The target is the excisionase-family DNA binding domain from Mobiluncus.

Target sequence: MGEVLSPKQAAKLLKVTTGTIYRWISEGKLAYTRLPSGYYRIPASEISRILTPTPATENTSAEVVDDVETESDNAVFPPELF

Starting minibinder sequence: SPNFDFARSAAVIKKIDAPQAREMMQNNYDDAREKGVEAVRKDFPYIYRMLKDLLKDKPDILKDVEAINEAYKQ

The predicted pose of the binder on its target:
Amino acid sequence: MGEVLSPKQAAKLLKVTTGTIYRWISEGKLAYTRLPSGYYRIPASEISRILTPTPATENTSAEVVDDVETESDNAVFPPELF
Amino acid sequence: SPNFDFARSAAVIKKIDAPQAREMMQNNYDDAREKGVEAVRKDFPYIYRMLKDLLKDKPDILKDVEAINEAYKQ
Repeated sequence: MGEVLSPKQAAKLLKVTTGTIYRWISEGKLAYTRLPSGYYRIPASEISRILTPTPATENTSAEVVDDVETESDNAVFPPELF
Repeated sequence: SPNFDFARSAAVIKKIDAPQAREMMQNNYDDAREKGVEAVRKDFPYIYRMLKDLLKDKPDILKDVEAINEAYKQ
């Protein structure tokens, strides 16, 4: 879907600070895109993903990582300075 | 918090001419005003790390932002 949110809009929907949004971006825990101007934008689908609880939380790899990690995860997340 | 100088923070934000950095600082300021300084204190080091990259060619502005980071530590 093409709808994107500002960090402020995402923070409001998730009831966290905007600093938490930036932290999740920096840690590779939140997918984002950047406008040509460089502003961070969060796909609306990320909000739905985060708000959808997983009944077996101790095994998160069964939910997402097994299918996703092989192909596009590195392409979606920006490089972080380690 | 009575120890955090919001007027200084607002003045620093007005000096930021990099739109991305200004937006990040304004969002943090608004959060601090709405939710309290303690709600955002732990987040600012992550914001500051990103700001250092965005403002690397503007050392005077970055020094002002560093002062805000130190204020959050108090």

All structures and binding outcomes here were predicted by a model, and none was measured in an experiment.

## Trial 1: Y46D

The substitution Y46D, in helix 3 of the starting design, was predicted to be harmful. Tyrosine had rested against target R23, and aspartate formed a salt bridge with it instead. Elsewhere, binder helix 2 gained contacts with target S37 and Y40, while binder M50 lost touch with that Y40. A new charge pair did not guarantee a better design.

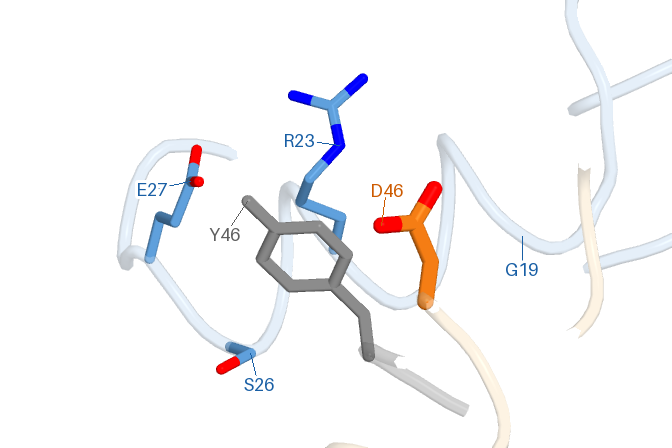
Binder Y46D, with the old side chain in gray, the new one in orange and target G19, R23, S26 and E27 in blue. Only one of the repeated predictions is pictured each time, with dashes for its possible hydrogen bonds; a bond that most other predictions lack is treated as absent in the text.

## Trial 2: Q20M

In binder helix 2, Q20M was predicted to be harmless but brought no gain, so it was not kept. Glutamine had hydrogen-bonded to the backbone of target S37 and lain against G38 and Y39. Methionine gave up the bond and extended the packing to target Y40, changes that may have offset each other.

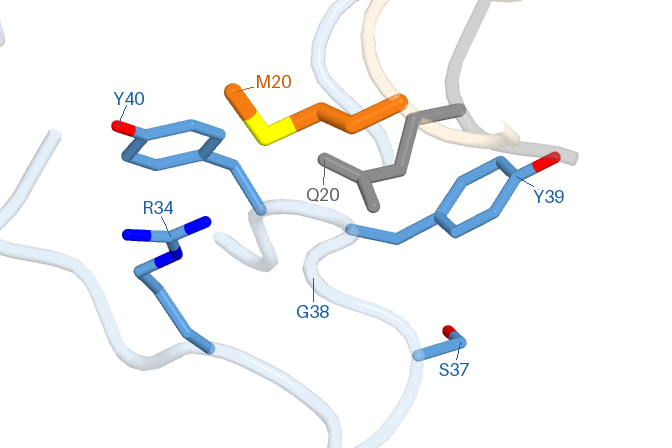
Binder Q20M beside target R34, S37, G38, Y39 and Y40.

## Trial 3: P19K

The prediction for P19K, also in helix 2, was neutral, and proline stayed. Its ring had sat against target Y39, which lysine only grazed, while binder Q20 gained a hydrogen bond to the backbone of target G38. The proline contact appeared replaceable in this design.

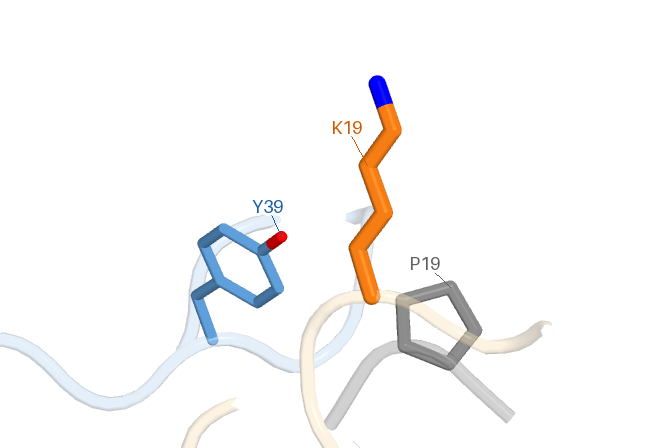
Binder P19K next to target Y39.

## Trial 4: K35E

Reversing a helix 2 charge with K35E was predicted to be harmful. Lysine had hydrogen-bonded to the backbone of target V16, whereas glutamate found no lasting partner. A carboxylate cannot donate a hydrogen bond to a backbone carbonyl, which may explain the setback. New contacts from binder Q20 to target Y40 and binder D43 to target T20 did not make up for it.

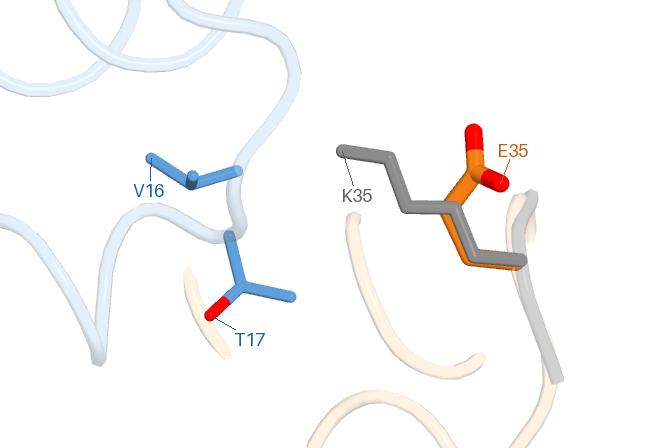
Binder K35E with target V16 and T17.

## Trial 5: M24K

M24K, in helix 2, was predicted to be harmful. Methionine had packed against target Y22, but with lysine the binder could not be placed reliably, so its new contacts were uncertain. A plausible cause was the cost of putting a charge into a nonpolar contact.

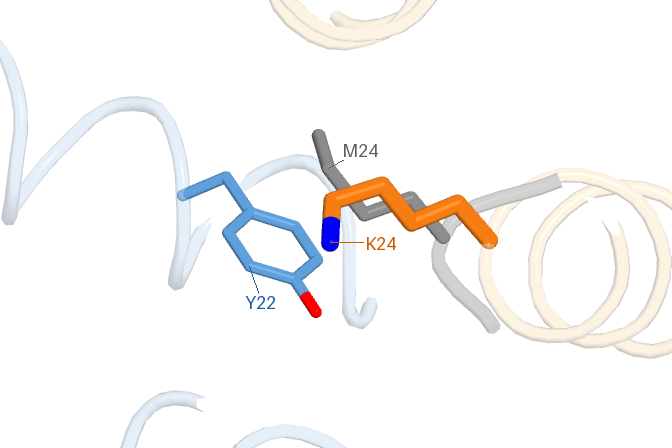
Binder M24K alongside target Y22.

## Trial 6: E23L

The helix 2 substitution E23L was predicted to be very helpful, and it gave the best design so far. Both side chains lay against target Y39, but nonpolar leucine probably suited the aromatic ring better than a carboxylate, which prefers water.

The surrounding interface shifted too. Binder Q20 gained a hydrogen bond to target Y22 and packing against target Y40, and binder D43 bonded to the backbone of target T20. Binder P19 and Q20 left target Y39 and G38, respectively, and the salt bridge from binder D30 to target K8 disappeared.

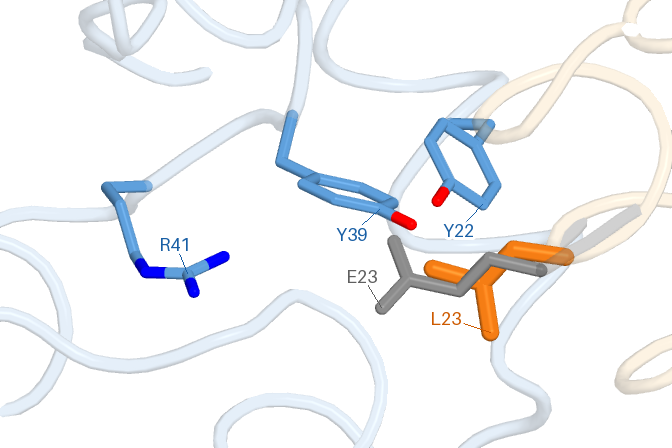
Binder E23L among target Y22, Y39 and R41.

## Trial 7: L54E

Added to E23L, the helix 3 substitution L54E was predicted to be helpful and was carried forward. Leucine had only brushed target R34, while glutamate formed a salt bridge with it. Giving this arginine an oppositely charged partner was the likely benefit. Binder P19 also returned to target Y39, and binder M50 reached target S26.

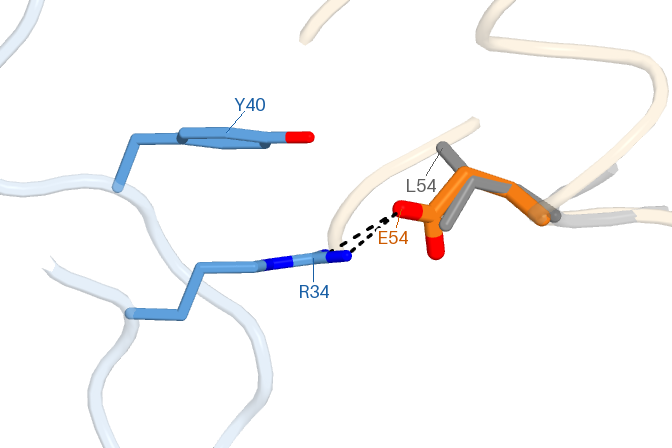
Binder L54E with target R34 and Y40.

## Trial 8: N27D

N27D was predicted to make no real difference to the best design so far and was set aside. At this helix 2 position, asparagine and aspartate both leaned on target T18. Their similar shapes probably mattered more to that contact than their different charges.

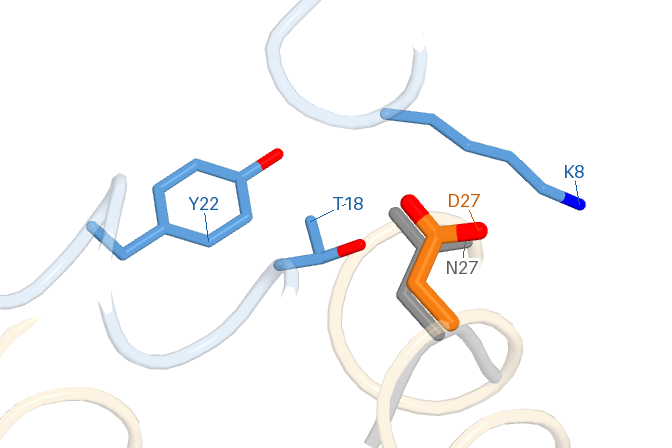
Binder N27D near target K8, T18 and Y22.

## Trial 9: D43A

Trimming a helix 3 side chain with D43A was predicted to be harmless, though no improvement, and aspartate was retained. It had hydrogen-bonded to target T17 and T20, packed against G19 and T20, and formed a salt bridge with R23. Alanine simply rested against target G19 and R23. The polar network may have only just repaid the cost of removing water from the aspartate.

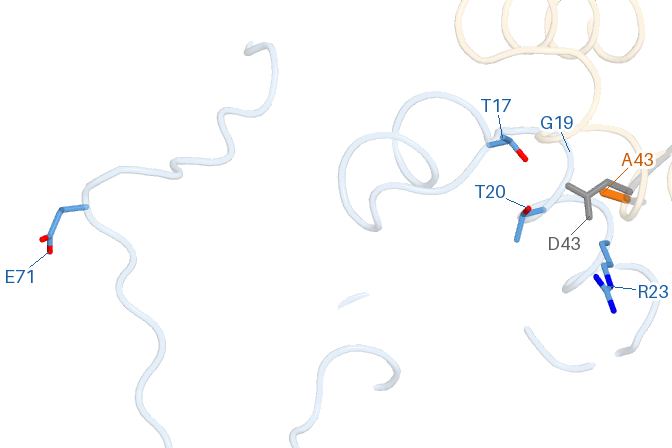
Binder D43A with target T17, G19, T20, R23 and E71.

## Trial 10: E54V

E54V, in helix 3, was predicted to be very harmful. The salt bridge to target R34 vanished, and the short, nonpolar valine made no stable contact in its place. Binder Q20 exchanged its contacts with target Y22 and Y40 for hydrogen bonds at target G38 and Y39. Binder P19 also left target Y39, although binder I47 reached target Y22. The charge pair may therefore have helped to position helix 2 as well.

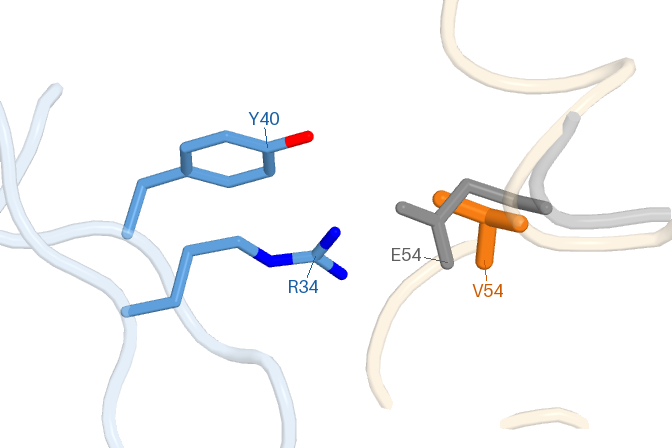
Binder E54V beside target R34 and Y40.

## Trial 11: Q20F

An aromatic ring in helix 2, introduced by Q20F, was predicted to be strongly harmful. Phenylalanine touched target Y22, Y39 and Y40 but could not reproduce glutamine's hydrogen bond to Y22. Binder P19 and M50 also parted from target Y39 and S26, respectively. Aromatic packing seemed a poor replacement for a well-placed polar group.

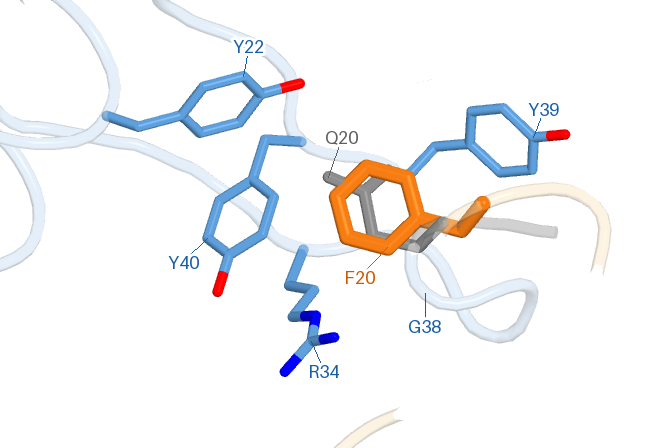
Binder Q20F among target Y22, R34, G38, Y39 and Y40.

## Trial 12: E54R

The model predicted the helix 3 charge reversal E54R to be very harmful. Arginine hydrogen-bonded to the backbone of target G38, but it put a positive charge beside target R34, probably turning attraction into repulsion. As with valine, binder Q20 lost target Y22 and Y40, and binder P19 lost target Y39. Of the residues tried at position 54, the acidic one fared best.

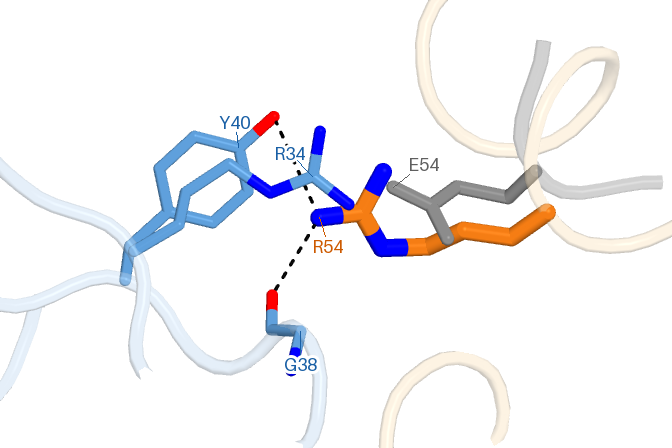
Binder E54R near target R34, G38 and Y40.

## Trial 13: Y46A

Y46A, in helix 3, was predicted to be helpful, and it joined E23L and L54E in the best design so far. By this stage tyrosine lay against target R23 and E27 and hydrogen-bonded to the latter. Alanine kept only the R23 contact, so the contacts alone did not explain the gain.

Alanine favors helices, whereas aspartate tends to destabilize them. That could account for the contrast with Y46D, although the two substitutions were made in different backgrounds.

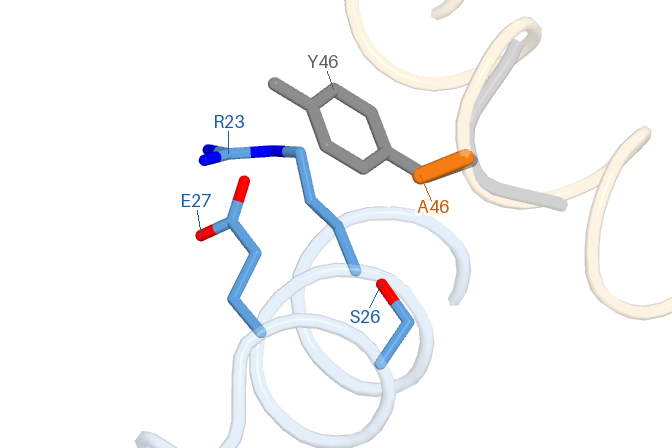
Binder Y46A alongside target R23, S26 and E27.

## Trial 14: K42P

With K42P in helix 3, the prediction was essentially unchanged, and lysine remained. Its positive charge had been close to target R23, which proline scarcely reached. Either the repulsion was weak, or relieving it was offset by the constraint that proline places on a helical backbone.

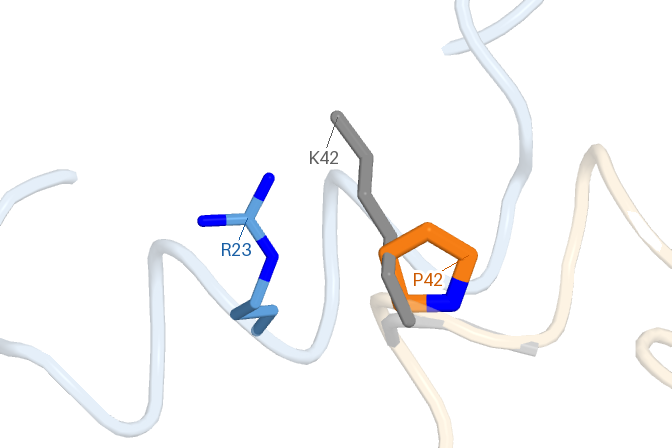
Binder K42P next to target R23.

## Trial 15: Q20H

The helix 2 substitution Q20H was predicted to be highly harmful. Histidine stayed against target Y39 and Y40, but it packed and hydrogen-bonded at target G38 instead of bonding to Y22. Binder M50 gained target I25, while binder P19 and I47 lost target Y39 and G19, respectively. Polarity alone appeared insufficient, and glutamine's reach and flexibility probably mattered too.

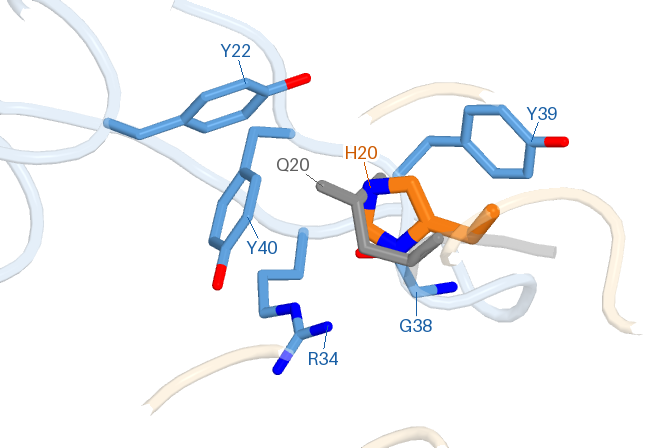
Binder Q20H with target Y22, R34, G38, Y39 and Y40.

## Trial 16: M24W

Enlarging a helix 2 side chain with M24W was predicted to be very harmful. Tryptophan kept methionine's contact with target Y22 and added target Y40, but the hydrogen bond from binder Q20 to target Y22 was lost. The bulky ring may have disturbed the fit around that tyrosine.

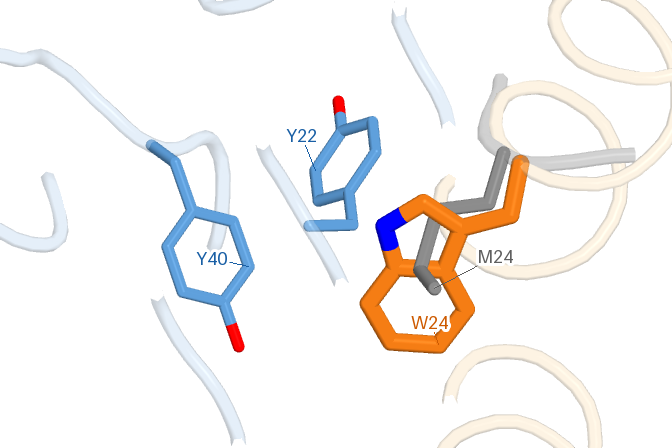
Binder M24W beside target Y22 and Y40.

## Trial 17: L23F

L23F, in helix 2, was predicted to be strongly harmful. Phenylalanine lay against target Y39 as leucine had, and no other contact changed, so the contacts offered no explanation. Leucine's smaller, branched shape may simply have fitted better.

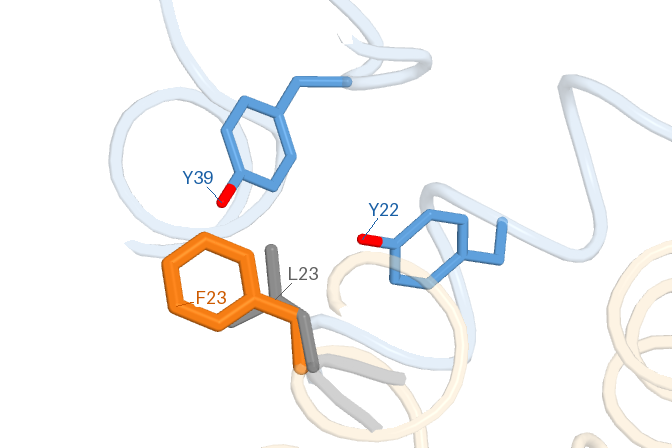
Binder L23F near target Y22 and Y39.

## The final design

The best design overall carried E23L, Y46A and L54E. It was predicted to be far better than the starting design, and its interface was modelled with confidence.

Final sequence: SPNFDFARSAAVIKKIDAPQARLMMQNNYDDAREKGVEAVRKDFPAIYRMLKDELKDKPDILKDVEAINEAYKQ

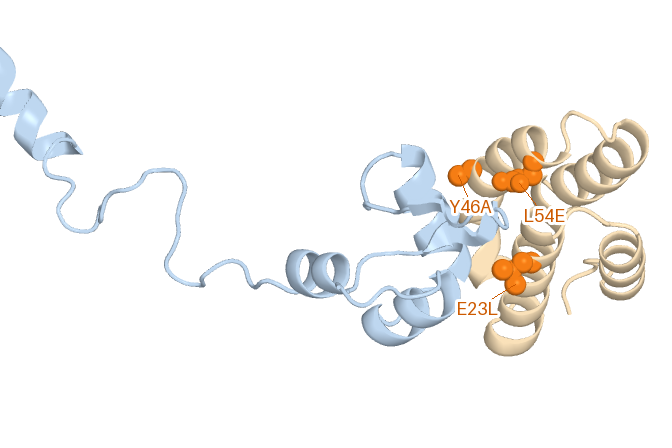
The final complex, with the target in pale blue, the binder in pale orange and the side chains that differ from the start as orange spheres.

## What this target wants from a binder

The predictions favored a close fit of moderately sized side chains against target Y22, Y39 and Y40. In binder helix 2, that meant leucine at 23 against target Y39, methionine at 24 against target Y22, and glutamine at 20 hydrogen-bonding to target Y22. That bond appeared with E23L, and every later substitution that lost it was predicted to be very harmful. Methionine at 20 was tolerated, but was tried only before the bond formed. Rings at binder positions 20, 23 and 24 were disfavored, as were glutamate at 23 and lysine at 24.

In binder helix 3, the predictions favored glutamate at 54 opposite target R34, rather than a nonpolar or positive side chain, and alanine at 46 beside target R23, rather than tyrosine or aspartate. Binder I47 and M50 added packing around target Y22, and binder D31 in helix 2 held target T17 and T18, but these positions were never varied.

Binder positions 19, 27, 42 and 43 each tolerated the substitution tried. Glutamate at binder position 35 was disfavored in the starting design, although lysine's contact there was absent from the final interface. Overall, the predictions rewarded matching shape and well-placed polar groups more than extra bulk or extra contacts.